The binder covers a patch of a DUF952 domain-containing protein from Cytophagales, where strands and loops present aromatic rings, a proline and small polar side chains, bordered by charged residues on helices. The binder, a 92-residue miniprotein, meets this surface mainly with its second and third helices. Every structure and binding effect here is a computational prediction, with no experimental measurement behind it.

The target sequence is: MIYHIATQEVWNSQLQLASYFPTEFEKEGFIHLSTEAQVAVVLQRYYKGREDLLLLTVDETKLTAQLKYEPSTGNELYPHLFGGLDKSAVVKVESIPKVE

The starting binder is: NVVGEEDSRKLRRMLADLMRYLRRNGMGNTSLPFHARYMYFMLRDGEPVSRERLEHWVEILEAWRNAYREEDPKLAEMLQELIDEMKRILAQ

The two are predicted to dock like this:
Amino acid sequence: MIYHIATQEVWNSQLQLASYFPTEFEKEGFIHLSTEAQVAVVLQRYYKGREDLLLLTVDETKLTAQLKYEPSTGNELYPHLFGGLDKSAVVKVESIPKVE
Amino acid sequence: NVVGEEDSRKLRRMLADLMRYLRRNGMGNTSLPFHARYMYFMLRDGEPVSRERLEHWVEILEAWRNAYREEDPKLAEMLQELIDEMKRILAQ
């Protein structure tokens, strides 16, 4: 399983769609995801103080767009999805407590 | 905003060269040209670049430089030049 951090507003605005696109996708052209081990560091690095976040648990075997593990921050490989996130691949949505 | 107009033009030229190299060398299907395009258009449109944003860009470029140091030394050199320029701006 891999993971995506979404804001409640953006996720909720797309509930009727078959694919989810985070706000940054329009400009970046891919979706950022994380391995289980990477979630905590991503939250601390980019989302400190936020209270409006959802953690999406994603079954990568159900993704239709190309998924690549690529160099990124911390000199680690991160999963990047080059297309919309299939709603059918999202197996769990849970609120993230305030990021301290 | 830590990037003035002169630095913005220099970075945009370097990013354009990088994007051209990536397209010609079969790397169009990675996130690197998307990163370069995003950086280029932020600079072109005069969007403020914070110190934190610039540090983030350096980290991304460093990761790609490290990954391609042996496989594509020309790419690693182009990335190093961008990294050096951004670090010079950060040191101001």
């Amino acid at each position: 399983m891999i993971y995506h951090i979404a804001t409640q507003e953006v996720w909720n605005s797309q509930l009727q769609l078959a694919s989810y696109f985070p706000t940054e996708f329009e400009k970046e052209g891919f979706i950022h995801l994380s391995t289980e081990a990477q979630v905590a560091v991503v939250l601390q690095r980019y989302y400190k103080g936020r209270e409006d976040l959802l953690l999406l648990t994603v079954d990568e075997t159900k993704l239709t767009a190309q998924l690549k593990y690529e160099p990124s921050t911390g000199n680690e490989l991160y999963p990047h999805l080059f297309g919309g996130l299939d709603k059918s691949a999202v197996v769990k949505v849970e609120s993230i407590p305030k990021v301290e | 905003n830590v990037v003035g107009e002169e630095d913005s033009r220099k970075l945009r030229r370097m990013l354009a060269d990088l994007m051209r190299y990536l397209r010609r060398n079969g790397m169009g299907n990675t996130s690197l040209p998307f990163h370069a395009r995003y950086m280029y258009f932020m600079l072109r449109d005069g969007e403020p670049v914070s110190r934190e944003r610039l540090e983030h860009w350096v980290e991304i470029l460093e990761a790609w430089r490290n990954a391609y140091r042996e496989e594509d030394p020309k790419l690693a050199e182009m990335l190093q030049e961008l990294i050096d320029e951004m670090k010079r701006i950060l040191a101001q």

On helix 2, binder S31 hydrogen-bonds to target E70 and H80, while binder F34 lies against target E28, G29, F30 and F82. On helix 3, binder A63, W64 and A67 gather around target P71. Each candidate is made from, and compared with, the best design so far, called the working design. Substitutions always refer to the binder.

The first candidate, Y38->H in helix 2, ranks about the same as the start. The tyrosine rests against target K27, whereas the smaller histidine only grazes target E28. That particular packing seems to contribute little, and the tyrosine stays.

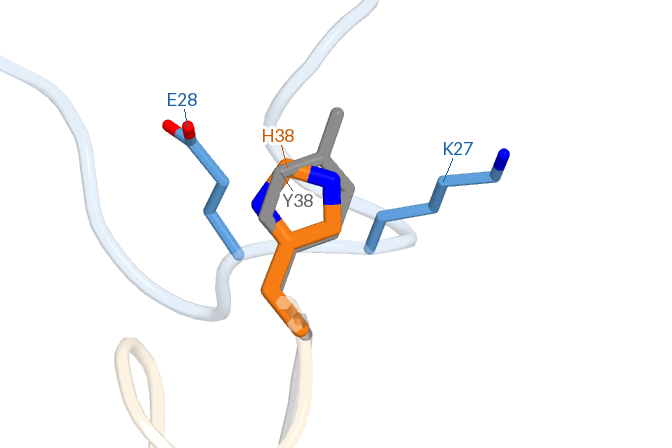
Y38->H beside target K27 and E28, with the old side chain in gray, the new one in orange and target residues in blue. Each close-up shows one of several predicted models, with close polar atoms joined by dashes; some don't hold up in repeat predictions, and the text doesn't count them.

With E47->D, in a binder loop, predicted affinity is essentially unchanged. Glutamate forms a salt bridge with target K27, but aspartate, one carbon shorter, makes no lasting contact. The bridge may be worth little on its own, as is common for charge pairs exposed to water. E47 is retained.

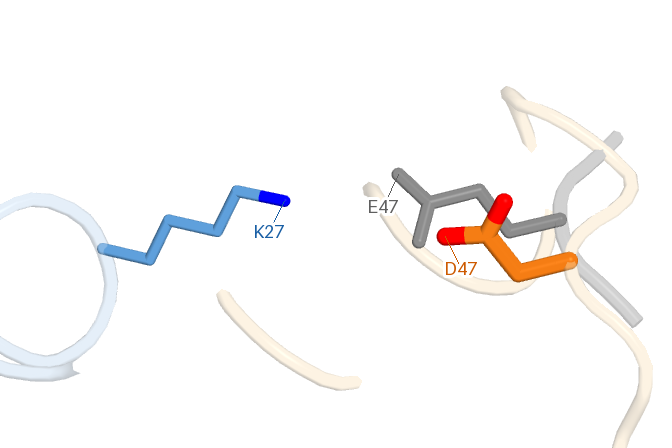
E47->D and target K27.

I60->K, in helix 3, is expected to reduce affinity sharply. The isoleucine only brushes target T73, yet with lysine the complex can no longer be modelled with confidence. So light a contact does not explain the loss; perhaps the site cannot accommodate a charge, or isoleucine supports the binder's own fold.

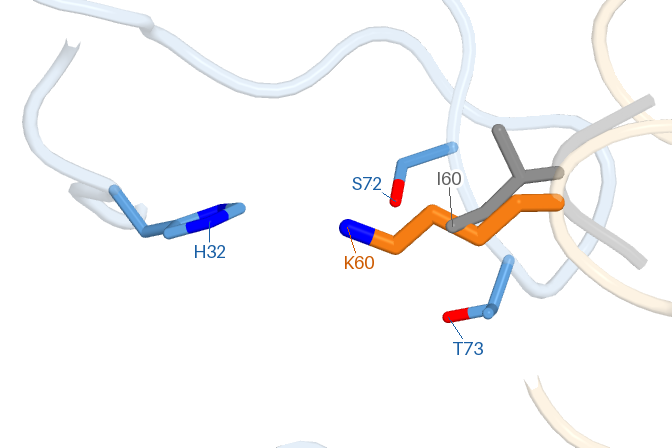
I60->K near target H32, S72 and T73.

Further along that helix, A67->L makes the modelled interaction weaker. Both side chains sit against target P71. With leucine, binder I60 gains contact with target S72, but binder S31 and F34 lose target F82, and F34 also loses G29. The extra bulk probably shifts the binder at the expense of helix 2, so alanine remains.

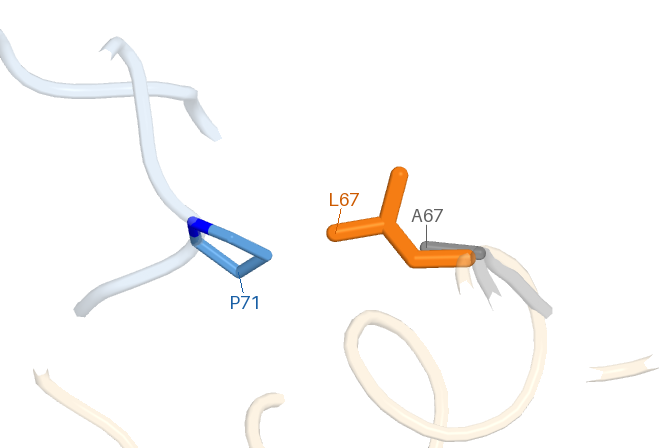
A67->L at target P71, with the old binder laid onto the new pose.

The candidate combining T30->H and I60->N is predicted to bind far worse. The original loop threonine lightly touches target K68, E70 and F82, and the variant has no reliable placement on the target. Either substitution could be responsible, although this is another failure involving a polar replacement for binder I60.

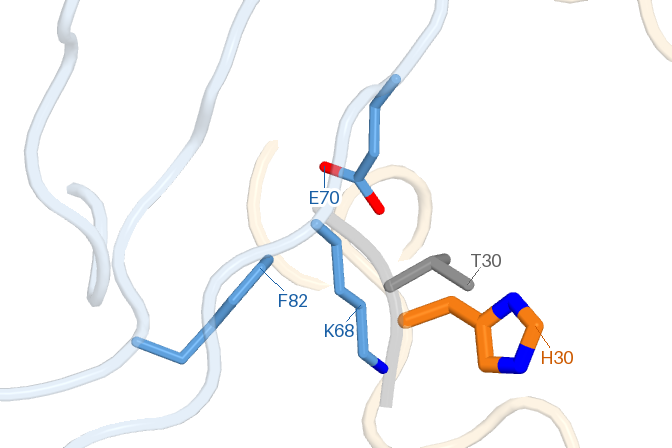
T30->H near target K68, E70 and F82, with the variant laid onto the earlier design's pose.

H56->D, in helix 3, is expected to enhance affinity. Histidine packs against target Y46 and hydrogen-bonds to it. Aspartate preserves both interactions and adds a salt bridge to target R45, the likely source of the gain. This candidate becomes the working design.

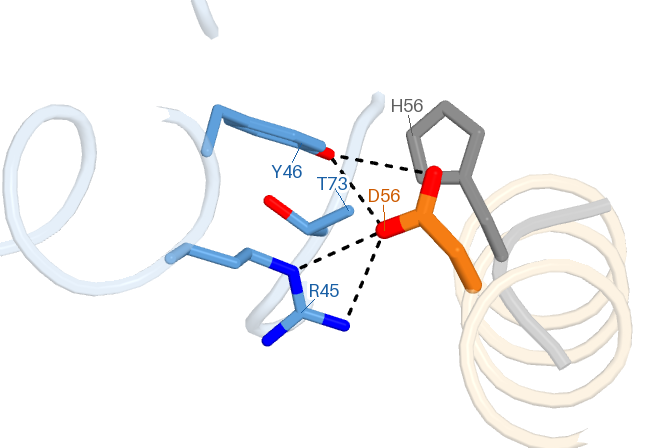
H56->D with target R45, Y46 and T73.

At the same position, D56->Y ranks higher. Tyrosine gives up the salt bridge and hydrogen bond but lies against both target Y46 and T73, while binder I60 picks up contact with target S72. Broader packing apparently can more than replace the polar interactions here. Y56 is carried forward.

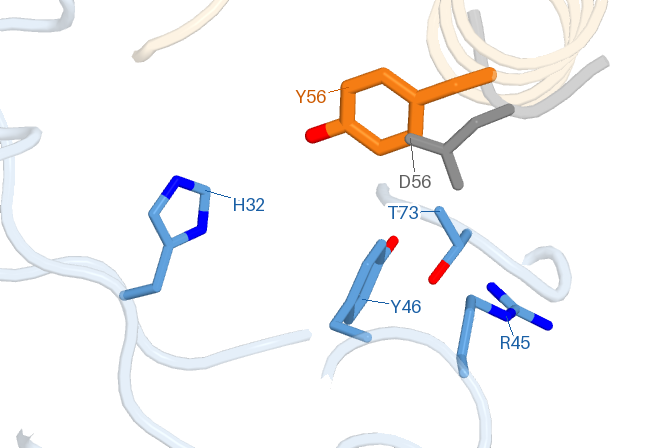
D56->Y among target H32, R45, Y46 and T73.

When E59->I and N66->T are made together in helix 3, the modelled interaction gets weaker. In the working design, binder E59 forms a salt bridge with target R45, hydrogen-bonds to the backbone of G74 and leans on T73. Isoleucine keeps only the T73 contact. Threonine loses the asparagine's hydrogen bond to target N75, and binder Y56 comes off T73. Both substitutions remove polar interactions, so their shares of the loss cannot be separated.

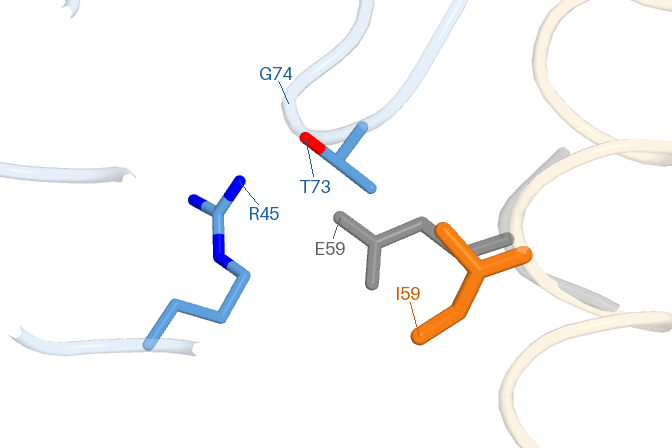
E59->I beside target R45, T73 and G74.

The pair F34->R and Y56->Q ranks lower. Arginine covers the same target residues as phenylalanine and adds a hydrogen bond to the backbone of G29, while glutamine keeps target Y46 but loses T73. Elsewhere, binder S31 parts from target F82, binder I60 from S72, and binder E59 from the G74 backbone. The new bond evidently cannot offset the combined cost of replacing both aromatic rings.

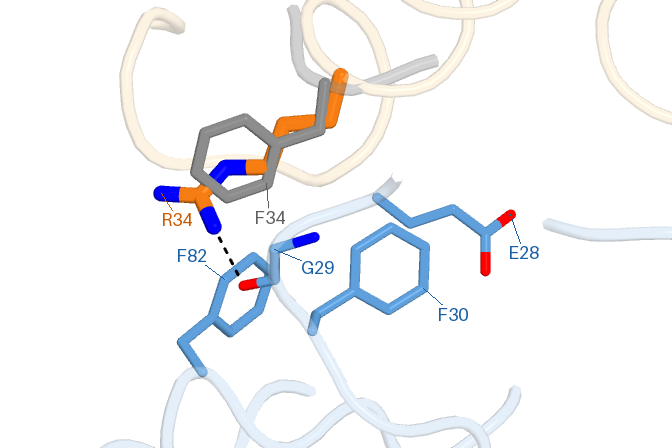
F34->R against target E28, G29, F30 and F82.

T30->Y with E59->K is expected to reduce affinity greatly. Tyrosine packs against target K68 and E70, which threonine only skims. Lysine keeps T73 but loses the bonds to target R45 and G74, and brings a positive charge to a site that paired with arginine. Binder I60 and A63 also lose their hold on target S72, and A63 on P71, suggesting that helix 3 sits less snugly.

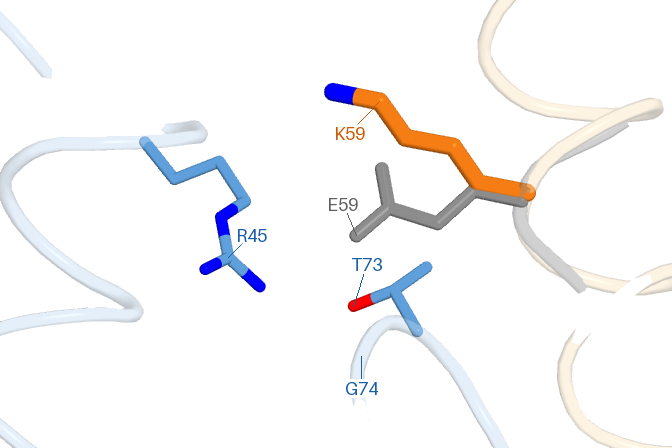
E59->K near target R45, T73 and G74.

A candidate carrying N29->D and E59->K is predicted to bind worse. In the loop, aspartate preserves the asparagine's backbone hydrogen bond to target K68 and adds a salt bridge to it. Lysine again keeps only T73. Since position 29 loses no contact, the charge reversal is the likelier cause, though it is not tested alone.

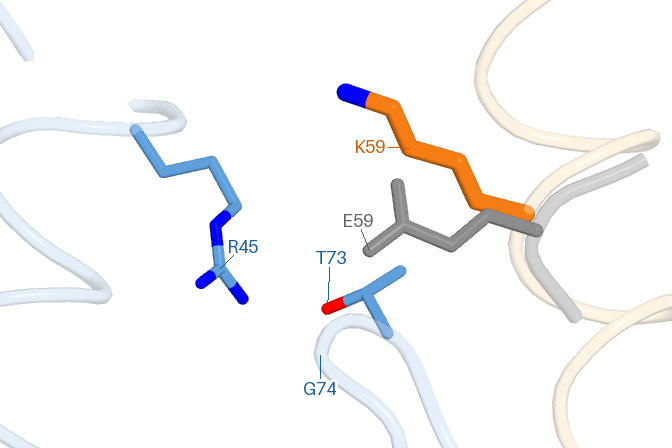
E59->K and the surrounding target residues R45, T73 and G74.

With N29->Y and A63->L, the modelled interaction gets much weaker. No trustworthy complex emerges, so there are no new contacts to inspect. Binder N29 originally bonds through its backbone to target K68, and A63 fits against target P71 and S72. Leucine may crowd that close approach, but the tyrosine could also be at fault.

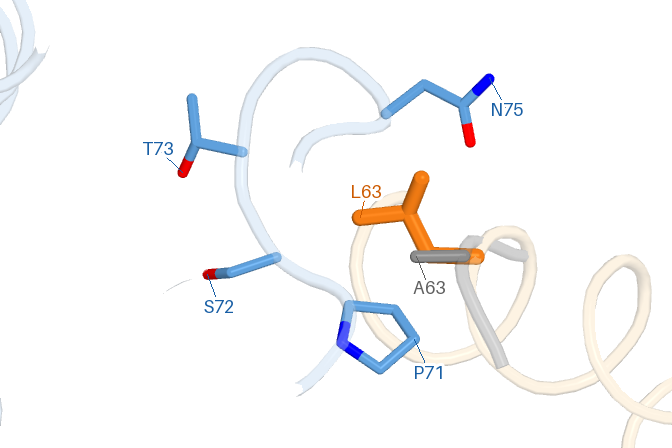
A63->L beside target P71, S72, T73 and N75.

In helix 2, H35->T together with Y38->H is expected to enhance affinity. Threonine has only a glancing contact with target F30, where histidine packed against it. The new H38 lies against target E28 as well as K27, while binder F34 loses E28. Y38->H alone was neutral in the starting design, so the gain may involve T35, the pairing or the changed background; the contacts do not settle it. Both substitutions enter the working design.

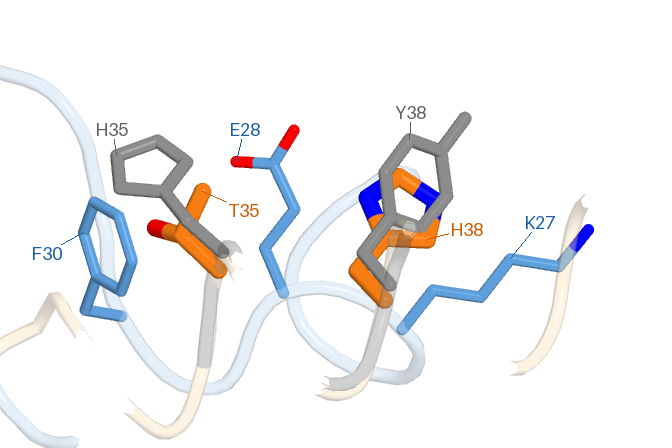
Y38->H and H35->T with target K27, E28 and F30.

R37->K combined with E47->V ranks lower. Neither arginine nor lysine at position 37, in helix 2, holds a steady contact with the target. Valine loses the salt bridge to target K27, although binder F34 regains target E28. Because aspartate lost that bridge without penalty, the cause may instead be the missing negative charge or the change at 37.

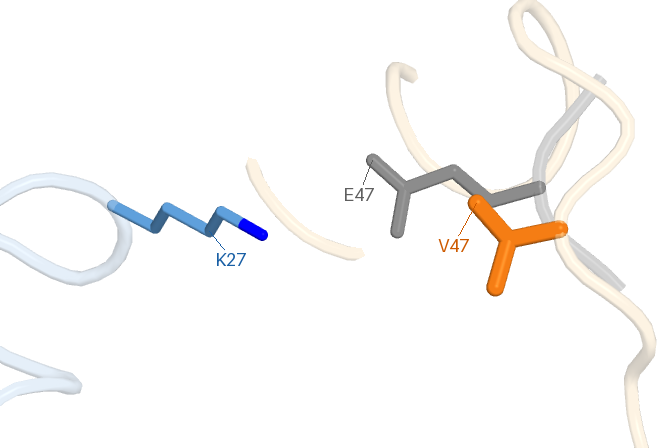
E47->V and target K27.

The combination of E47->Q and E59->W is predicted to bind much worse. Its position on the target is too uncertain to interpret. Both substitutions remove a carboxylate, one paired with target K27 and the other with R45. Tryptophan may also be too bulky beside target T73 and G74, but neither effect is isolated.

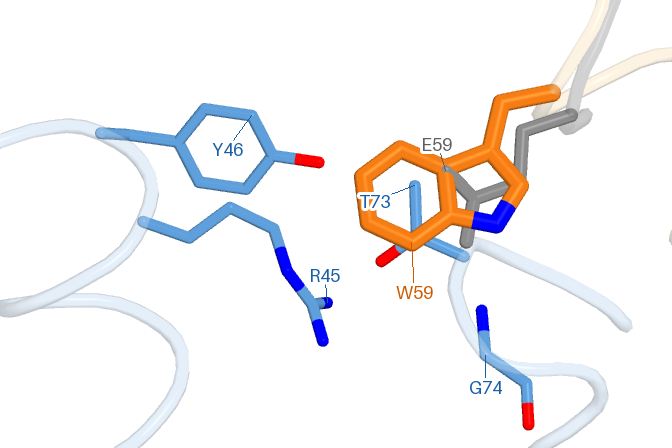
E59->W near target R45, Y46, T73 and G74.

For P33->Y with Y56->D, the modelled interaction gets stronger. Neither proline nor tyrosine at 33, in helix 2, has a stable target contact. Aspartate trades packing on target T73 for the R45 salt bridge and Y46 hydrogen bond. Binder S31 shifts its packing from target F82 to H80, and binder I60 leaves target S72. Since tyrosine earlier outranked aspartate at 56, the gain may come from replacing a helix-constraining proline, or the preference at 56 may depend on the other substitutions. This becomes the working design.

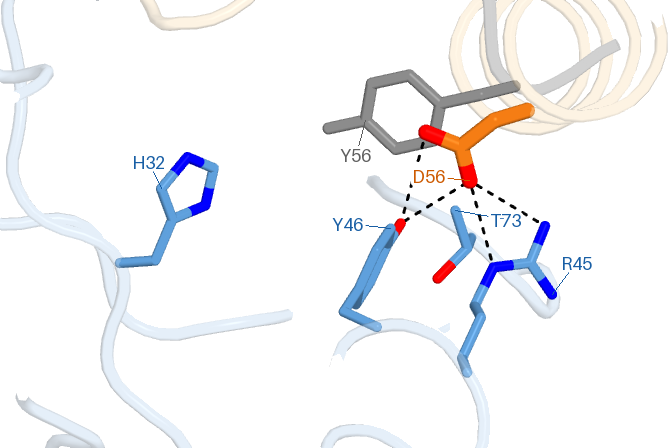
Y56->D among target H32, R45, Y46 and T73.

R37->Y with D56->A is expected to reduce affinity substantially. The arginine now skims target E26 through G29, whereas tyrosine makes no persistent contact. Alanine loses both target R45 and Y46, and binder E59, though unchanged, loses R45, T73 and G74. This suggests that position 56 helps seat its neighbour, although a contribution from 37 cannot be excluded.

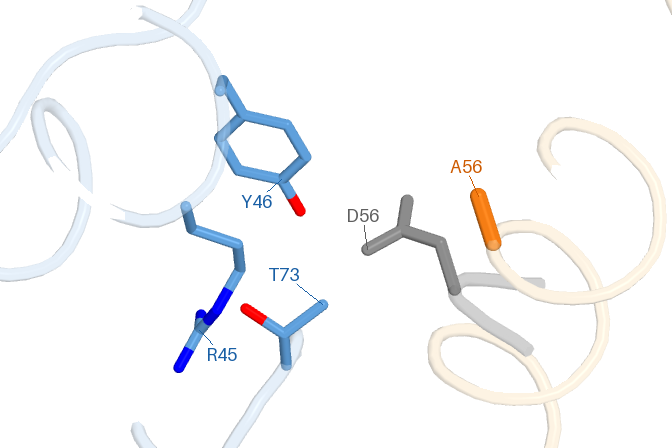
D56->A beside target R45, Y46 and T73.

The best design overall carries P33->Y, H35->T, Y38->H and H56->D relative to the start. It is predicted to bind far better than the starting binder, and its interface is modelled with confidence.

Its sequence is: NVVGEEDSRKLRRMLADLMRYLRRNGMGNTSLYFTARHMYFMLRDGEPVSRERLEDWVEILEAWRNAYREEDPKLAEMLQELIDEMKRILAQ

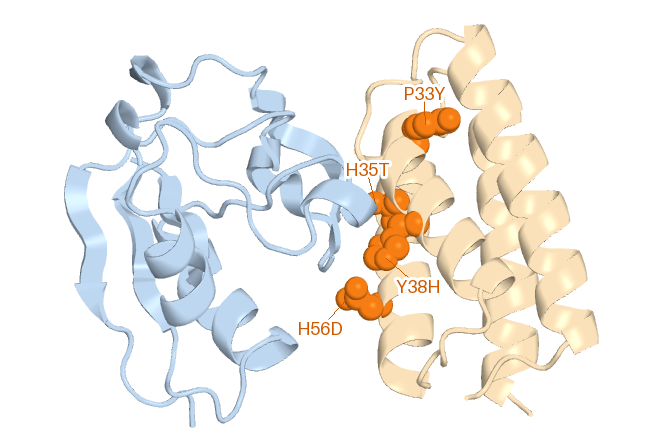
The final complex, with the target in pale blue, the binder in pale orange and side chains that differ from the start as orange spheres.

For this target, the predictions favor a binder whose helix 3 engages target R45, Y46 and T73. Binder position 56 does well with aspartate for polar bonds or tyrosine for packing, depending on context. Glutamate suits 59, where it reaches target R45 and the G74 backbone; every candidate replacing it ranks lower, though each also carries another substitution. Isoleucine is the safest choice at 60, and small alanines at 63 and 67 let the helix approach target P71.

On helix 2, the favored design keeps aromatic F34 against target F30 and F82, along with Y33, T35 and H38, whose individual contributions are unresolved. Binder S31 and W64 hold target E70, H80 and P71 between them, but are never varied. Binder N29 and N66 supply hydrogen bonds to target K68 and N75, and an acidic residue at 47 looks prudent even without its bridge to target K27. The predictions argue against lysine or asparagine at 60, a positive charge at 59, alanine at 56 and extra bulk facing target P71.